# Editing a minibinder against a ClpX-type ZB domain-containing protein

The target is a ClpX-type ZB domain-containing protein from Bdellovibrionota.

Target sequence: MRTDLNELKNFLEYDFNKKMEFNPQYYKKAFARDLGISATALNEFLAGKRELSYKNINTVFRYINSRVHCSWCDRHKDNTKFLIQGPRNQYICNICVDKCNEIVRDYCR

Starting binder sequence: GSSSISELLEIIEFLIELKQHSNREQLLAFIYINDDDDDEDRSRIKRRIYRKIRRIIRKWERIKRRRS

Co-folded model of the target and the binder:
Amino acid sequence: MRTDLNELKNFLEYDFNKKMEFNPQYYKKAFARDLGISATALNEFLAGKRELSYKNINTVFRYINSRVHCSWCDRHKDNTKFLIQGPRNQYICNICVDKCNEIVRDYCR
Amino acid sequence: GSSSISELLEIIEFLIELKQHSNREQLLAFIYINDDDDDEDRSRIKRRIYRKIRRIIRKWERIKRRRS
Repeated sequence: MRTDLNELKNFLEYDFNKKMEFNPQYYKKAFARDLGISATALNEFLAGKRELSYKNINTVFRYINSRVHCSWCDRHKDNTKFLIQGPRNQYICNICVDKCNEIVRDYCR
Repeated sequence: GSSSISELLEIIEFLIELKQHSNREQLLAFIYINDDDDDEDRSRIKRRIYRKIRRIIRKWERIKRRRS
């Protein structure tokens, strides 16, 4: 599941960099604390040196599910058909895309 | 509904930025599909979503040109 693992690494790196953008003193140990895993586990996972344990995977999933939600309607990823990640760690779900399409269509009538 | 137009503009600007910032393959990598009861190839589903986004942007750009 390399594709899924790379996607997880990319999200975590993006999320860390975003948090550091708002607070330049934010650091990897603080990020590991926010995720709920040890700094060693986080650093070795991001470096590709070891896999996350089953327990740590569940902990990271809980973090992602609380953060990976539509930026407009707040639906979590598990309550949508699809979720598209964009810049600045924002997401849009199928329902908001369809809502946008409907409004634009109405303008064209 | 009174705030829906502001939301629409935010969504459209996000979709435009998403399309400009990502090539087709990068966009397909960032689509997180949660529905497993469809036997369709995930790539086909993602391409359908990409085309829908393009159509929304194209229609909006046409509307903007009429207002200027």

All structures and binding effects described here come from computation rather than measurement.

## 1. What happens with histidine in place of both Leu18 and Asn34 in the binder?

The pair is predicted to be severely damaging, so the starting design remains the parent sequence, the best so far. In the first helix, His18 still rests on target Ile84 and adds a hydrogen bond to Gln85's backbone. In a loop, His34 keeps backbone pairing with target Lys81 but loses the bond to Lys77's backbone. These modest changes leave the size of the drop unexplained.

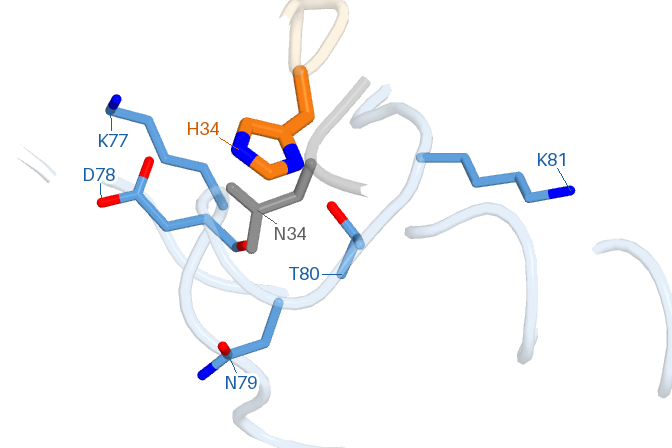
Histidine in place of Asn34 near target Lys77, Asp78 and Lys81, with the old side chain gray, the new one orange and target residues blue. Only one of the repeated predictions is pictured each time, with dashes for its possible hydrogen bonds; the discussion ignores those that don't recur across predictions.

## 2. How does the binder fare with valine in place of Leu8 and leucine in place of Ile33?

This mutant is a better predicted binder and becomes the parent sequence. Val8, in the first helix, retains the nonpolar contact with target Cys100 and Ile103. Position 33, in the strand, still only grazes target Lys81 and Phe82. The contacts do not reveal which edit helps, or why.

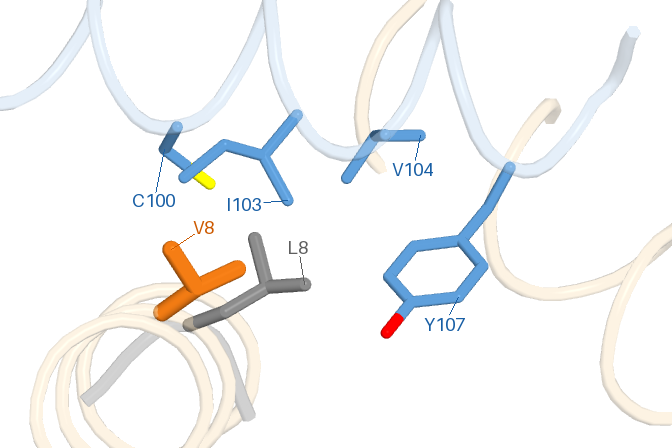
Valine in place of Leu8 beside target Cys100 and Ile103.

## 3. What about alanine in place of Leu18 and leucine in place of Tyr32?

The result is a poorer predicted binder, and neither edit is kept. Small Ala18 gives up packing on target Pro87. In the strand, Leu32 preserves backbone pairing with target Leu83 but trades a hydrogen bond to Gln85 for contact with Tyr91. Binder Glu10 also loses its bond to target Trp72, so several losses may contribute.

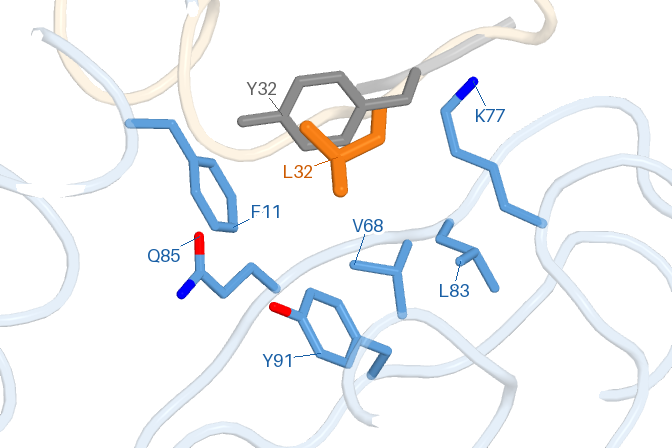
Leucine in place of Tyr32 near target Leu83, Gln85 and Tyr91.

## 4. What follows from tryptophan in place of Ile5 and arginine in place of Ile49?

These edits are predicted to be highly damaging and are dropped. No reliable binding arrangement emerges. In the parent sequence, Ile5 in the first helix brushes target Tyr107, while Ile49 in the third lies against target Phe82. A charge may suit that aromatic surface poorly, though tryptophan's bulk could also matter.

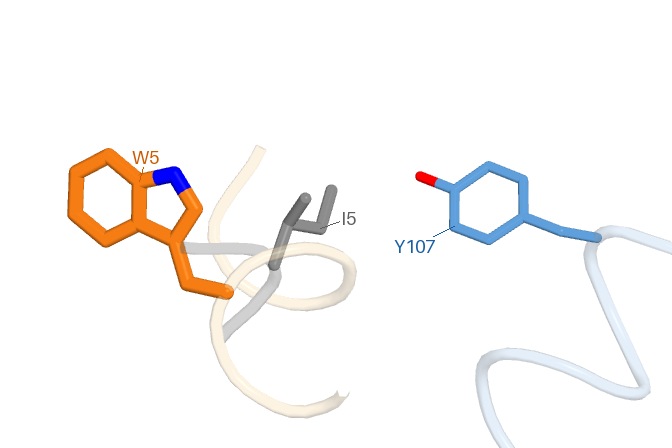
Tryptophan in place of Ile5 near target Tyr107, overlaid on the parent's pose.

## 5. How do methionine in place of Phe14 and glutamine in place of Ile49 affect the binder?

The mutant is a far poorer predicted binder, cannot be placed confidently, and is set aside. Phe14, in the first helix, ordinarily fits among target Trp72, Gly86, Pro87, Gln90 and Ile92. Flexible methionine may fill that space less well than a flat ring, while glutamine brings polarity toward target Phe82.

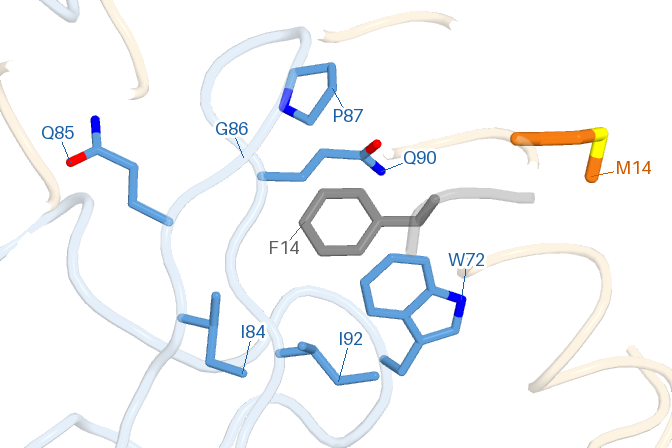
Methionine in place of Phe14 near target Trp72, Pro87 and Ile92, overlaid on the parent's pose.

## 6. What comes of glutamine in place of Ile11 and asparagine in place of Leu18?

Predicted binding is much poorer, and the parent sequence stands. Both edits put polar amides where the first helix had nonpolar contacts: Ile11 with target Trp72, Ile92 and Cys100, and Leu18 with target Pro87. Burying amides there is probably costly, but the mutant's position is too uncertain to tell.

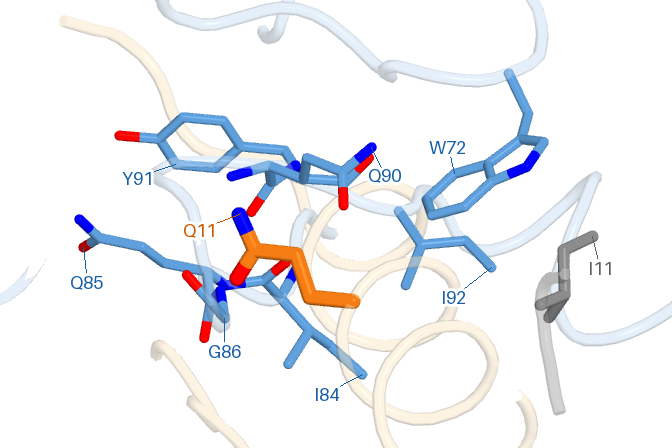
Glutamine in place of Ile11 near target Trp72 and Ile92, overlaid on the parent's pose.

## 7. What is the effect of leucine in place of Ile5 and arginine in place of Glu7?

Both are predicted to be tolerated, with no clear gain, so neither is adopted. Leu5 makes fuller contact with target Tyr107. Nearby in the first helix, Arg7 still leans on target Trp72 and adds a hydrogen bond to its backbone. Position 7 seems to accept either charge.

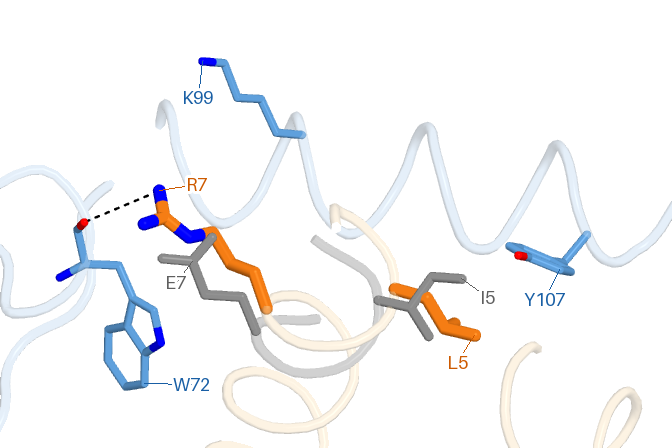
Arginine in place of Glu7 and leucine in place of Ile5, with target Trp72, Lys99 and Tyr107.

## 8. How does the binder respond to methionine in place of Phe14 and leucine in place of Lys52?

The combination is predicted to be very damaging and is discarded. Met14 reaches target Gly86, Pro87 and Ile92 but misses Trp72 and Gln90. In the third helix, uncharged Leu52 forfeits the salt bridge to target Asp98. The binder shifts, and its Glu10 loses the hydrogen bond to target Trp72. Methionine's recurrence suggests that the ring at 14 matters.

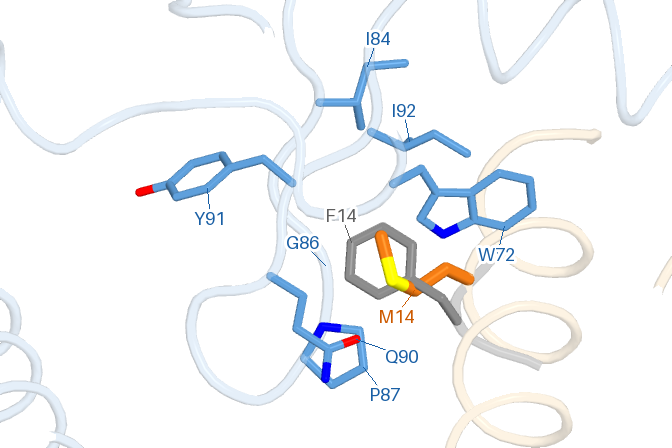
Methionine in place of Phe14 among target Trp72, Pro87 and Ile92.

## 9. What does tryptophan in place of both Leu15 and Lys59 do?

It yields a much poorer predicted binder with no dependable placement, and is not retained. Leu15, in the first helix, only skims target Ile92. Lys59, in the third, lies along target Val104 and Cys108, near the like charge of Arg105. Any relief from removing that repulsion may be outweighed by the bulky rings.

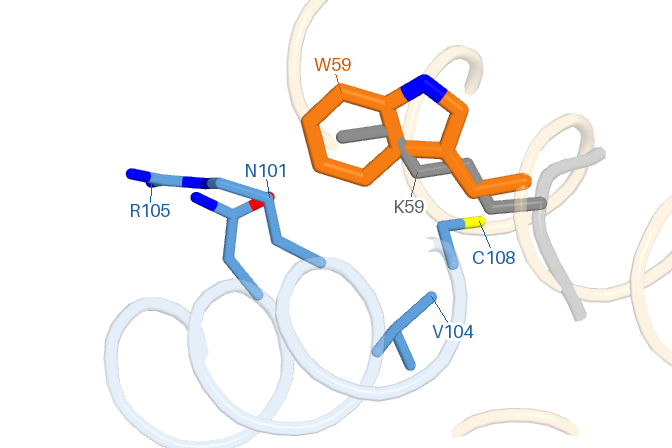
Tryptophan in place of Lys59 near target Val104, Arg105 and Cys108.

## 10. What changes with tryptophan in place of Tyr32 and glutamine in place of Ile49?

This is a poorer predicted binder, so the parent sequence stays. Trp32 keeps backbone pairing with target Leu83 and meets Phe11, but lets go of Gln85. Gln49 still touches target Phe82, as binder Ile31 and Leu33 now do. A polar side chain against that ring may be the cost, although neither edit is isolated.

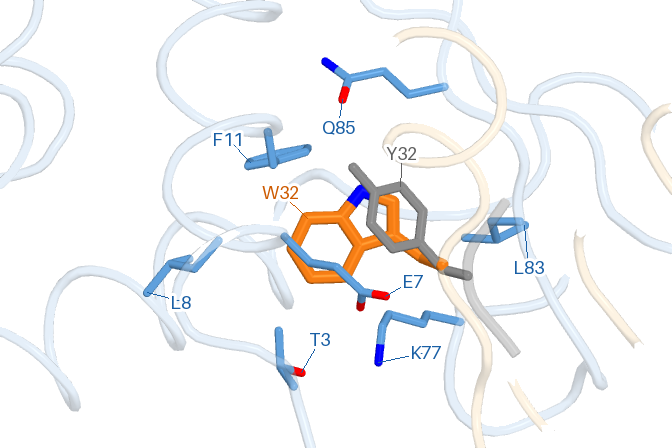
Tryptophan in place of Tyr32 near target Phe11, Leu83 and Gln85.

## 11. What about arginine in place of Glu7 with proline in place of Leu15?

A large loss of binding is predicted, with no trustworthy arrangement, and the edits are left behind. Arg7 was tolerated beside target Trp72 in mutant 7, which points to proline. Leu15 has little contact with target Ile92 to lose, but proline lacks a backbone amide hydrogen and probably disrupts the first helix.

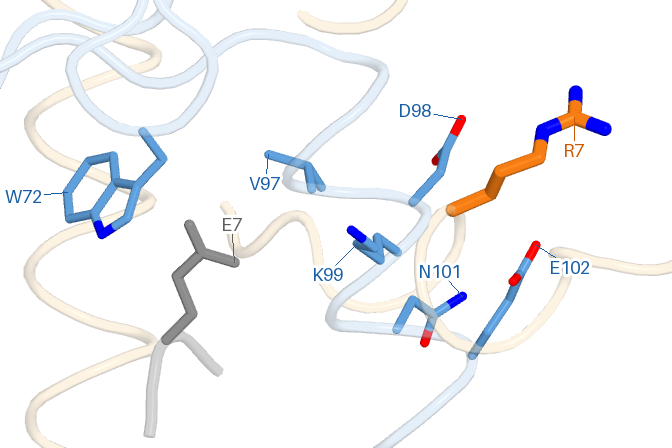
Arginine in place of Glu7 near target Trp72 and Lys99, overlaid on the parent's pose.

## 12. How do serine in place of Glu10 and arginine in place of Phe30 fare?

Together they are predicted to be advantageous, and this mutant becomes the parent sequence. Ser10, in the first helix, keeps the hydrogen bond to target Trp72 without glutamate's packing. Arg30, in the second, retains both packing and a backbone hydrogen bond with target Gln85. No new contact explains the gain, and neither edit can claim it alone.

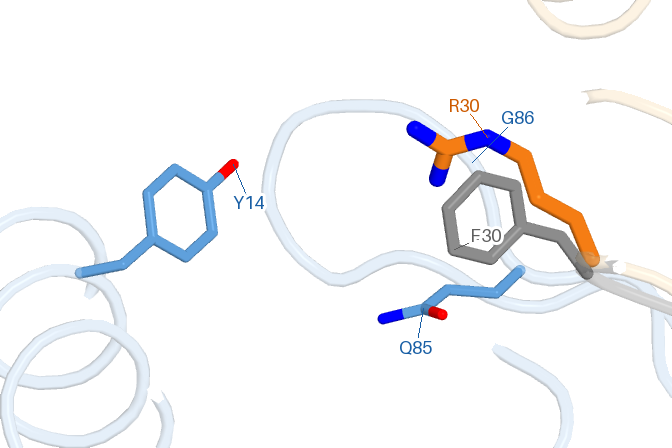
Arginine in place of Phe30 near target Tyr14, Gln85 and Gly86.

## 13. What results from histidine in place of Phe14 and isoleucine in place of Glu17?

The pair is predicted to be damaging and is not carried forward. His14 stays against target Trp72 and hydrogen-bonds to Gln90, but leaves Gly86, Pro87 and Ile92. One helical turn along, Ile17 loses the salt bridge to target Arg88 and hardly reaches Pro87. The new bond apparently cannot offset the lost packing and charge pairing.

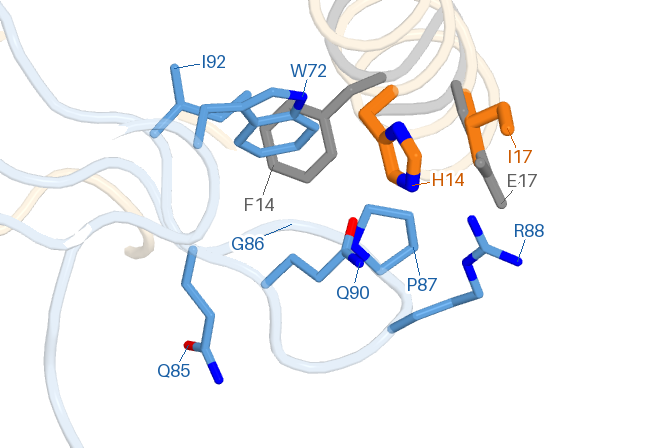
Histidine in place of Phe14 and isoleucine in place of Glu17, with target Trp72, Pro87, Arg88 and Gln90.

## 14. What happens with phenylalanine in place of Ser22 and glutamate in place of Asp41?

Predicted binding is essentially unchanged, as is the parent sequence. Neither original residue has a lasting target contact. Phe22, in a loop, just brushes target Gln85 and Pro87, while Glu41 in the third helix remains uninvolved. Small gains and losses elsewhere seem to balance.

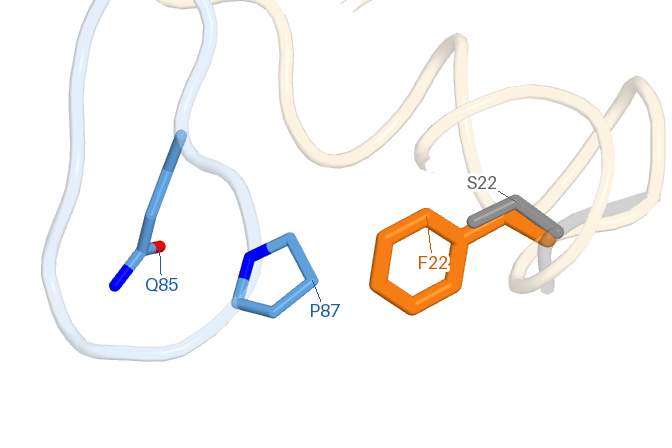
Phenylalanine in place of Ser22 beside target Gln85 and Pro87.

## 15. Where do phenylalanine in place of Leu33 and asparagine in place of Ile56 lead?

They give a far poorer predicted binder and are rejected. Phe33 now packs against target Phe82, and Asn56 adds a hydrogen bond to target Asn101, isoleucine's former packing partner. However, binder Ile53 loses target Ile84. The third helix may need nonpolar packing more than an extra bond, or the larger ring may unsettle it.

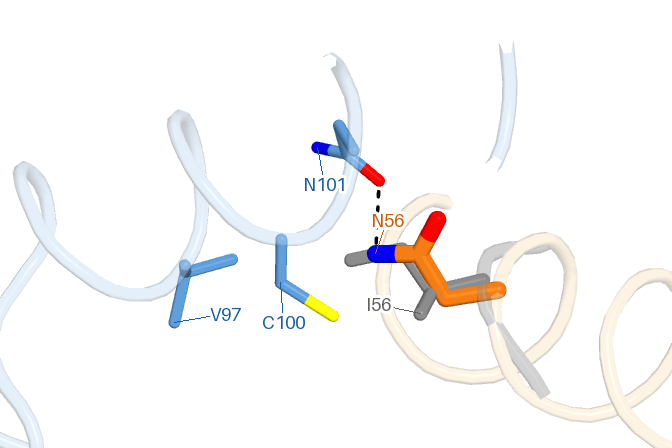
Asparagine in place of Ile56 near target Val97, Cys100 and Asn101.

## 16. How does the binder take leucine in place of Ile5 and isoleucine in place of Tyr32?

The edits are predicted to be tolerated, without displacing the parent sequence. Leu5 maintains contact with target Tyr107. Ile32 keeps backbone pairing with target Leu83, exchanging Gln85 for packing on Lys77 and Tyr91. Tyrosine's hydrogen bond therefore looks dispensable, perhaps because branched isoleucine suits a strand.

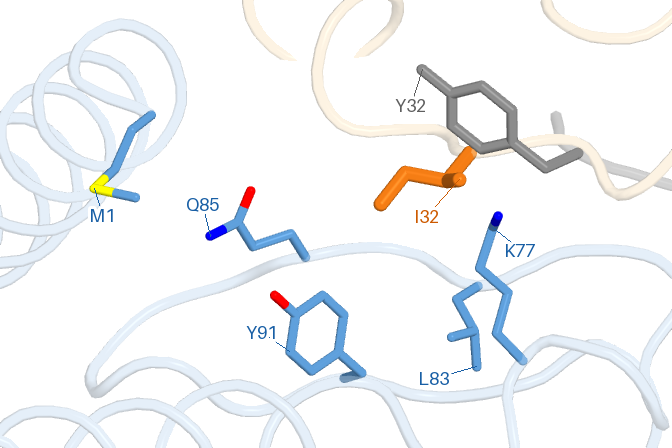
Isoleucine in place of Tyr32 near target Lys77, Leu83 and Tyr91.

## 17. What comes of tryptophan in place of Ile12 and phenylalanine in place of Lys59?

The change is predicted to be severely damaging and is not kept. Trp12, in the first helix, loses isoleucine's hold on target Cys100 and Val104. Phe59 keeps target Val104 but swaps Cys108 for Tyr107, from which binder Ile5 detaches. Large rings seem a poor fit against this target helix.

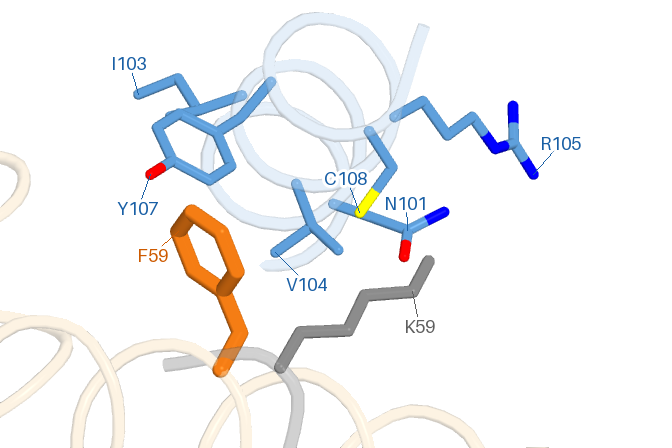
Phenylalanine in place of Lys59 near target Val104, Tyr107 and Cys108.

## 18. What is the effect of aspartate in place of Leu33 and valine in place of Ile49?

The mutant is a poorer predicted binder and is passed over. Asp33, like leucine, only grazes target Lys81 and Phe82, while Val49 keeps target Phe82 and adds Ile84. The contacts offer no explanation, though aspartate generally favors strands less than leucine does.

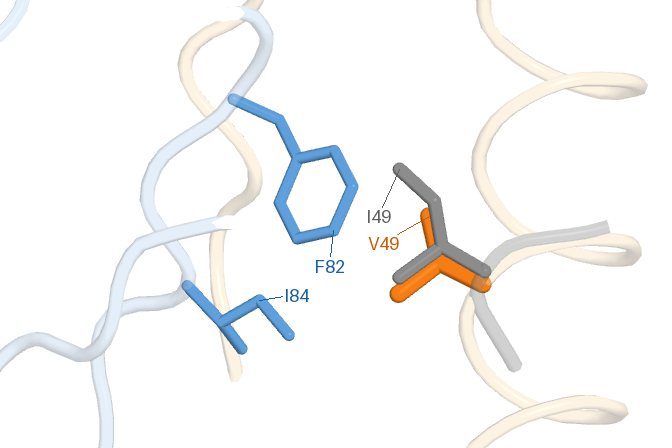
Valine in place of Ile49 beside target Phe82 and Ile84, with the old binder overlaid on the new pose.

## 19. What follows from proline in place of Ile11 and methionine in place of Tyr32?

This mutant is a much poorer predicted binder and is dropped. The binder shifts: Pro11 loses target Trp72, Ile92 and Cys100, and Met32 loses target Gln85 and even the backbone pairing with Leu83. Binder Ser10, Glu17 and Asn34 shed contacts too. Proline distorting the first helix is the likelier cause.

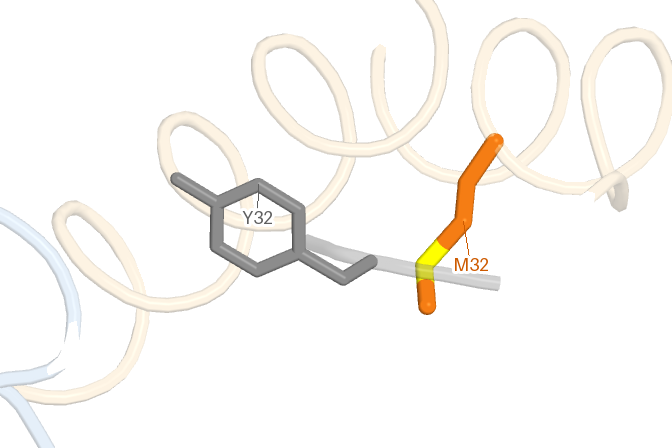
Methionine in place of Tyr32, with the old binder overlaid on the new pose.

## Which design comes out ahead?

Mutant 12 is the best predicted binder, with a confidently modelled interface. It differs from the start by carrying Val8, Ser10, Arg30 and Leu33.

Final binder sequence: GSSSISEVLSIIEFLIELKQHSNREQLLARIYLNDDDDDEDRSRIKRRIYRKIRRIIRKWERIKRRRS

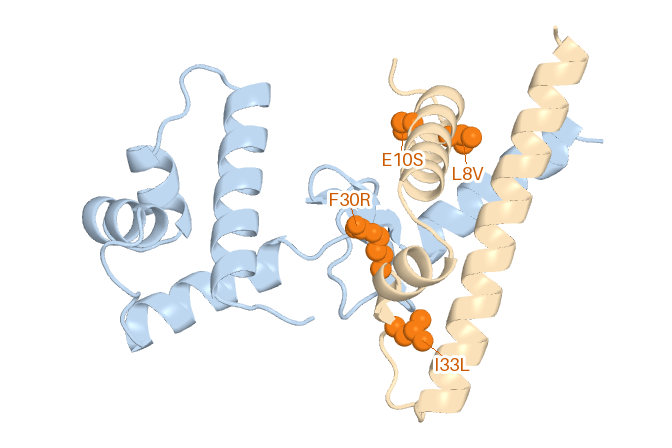
The final complex, with the target pale blue, the binder pale orange and side chains that differ from the start as orange spheres.

## What does this target want from a binder?

The predictions favor an intact first helix with nonpolar Ile11 and aromatic Phe14 against target Trp72 and Ile92, and compact Val8 and Ile12 against the helix bearing target Cys100, Ile103 and Val104. They also favor backbone hydrogen bonds from binder positions 30, 32 and 34 to target Gln85, Leu83 and Lys81, with tyrosine or isoleucine at 32.

In the binder's third helix, the preferred designs keep isoleucines at 49, 53, 56 and 63, and slender Lys59 along target Val104 and Cys108. Binder Glu17 and Lys52 supply opposite charges to target Arg88 and Asp98.

Because edits come in pairs, individual preferences remain inferences. The predictions disfavor proline in the first helix, polar replacements at 11, 14, 18, 49 and 56, and large rings at 12, 15 and 59. Added hydrogen bonds alone do not ensure a better predicted binder.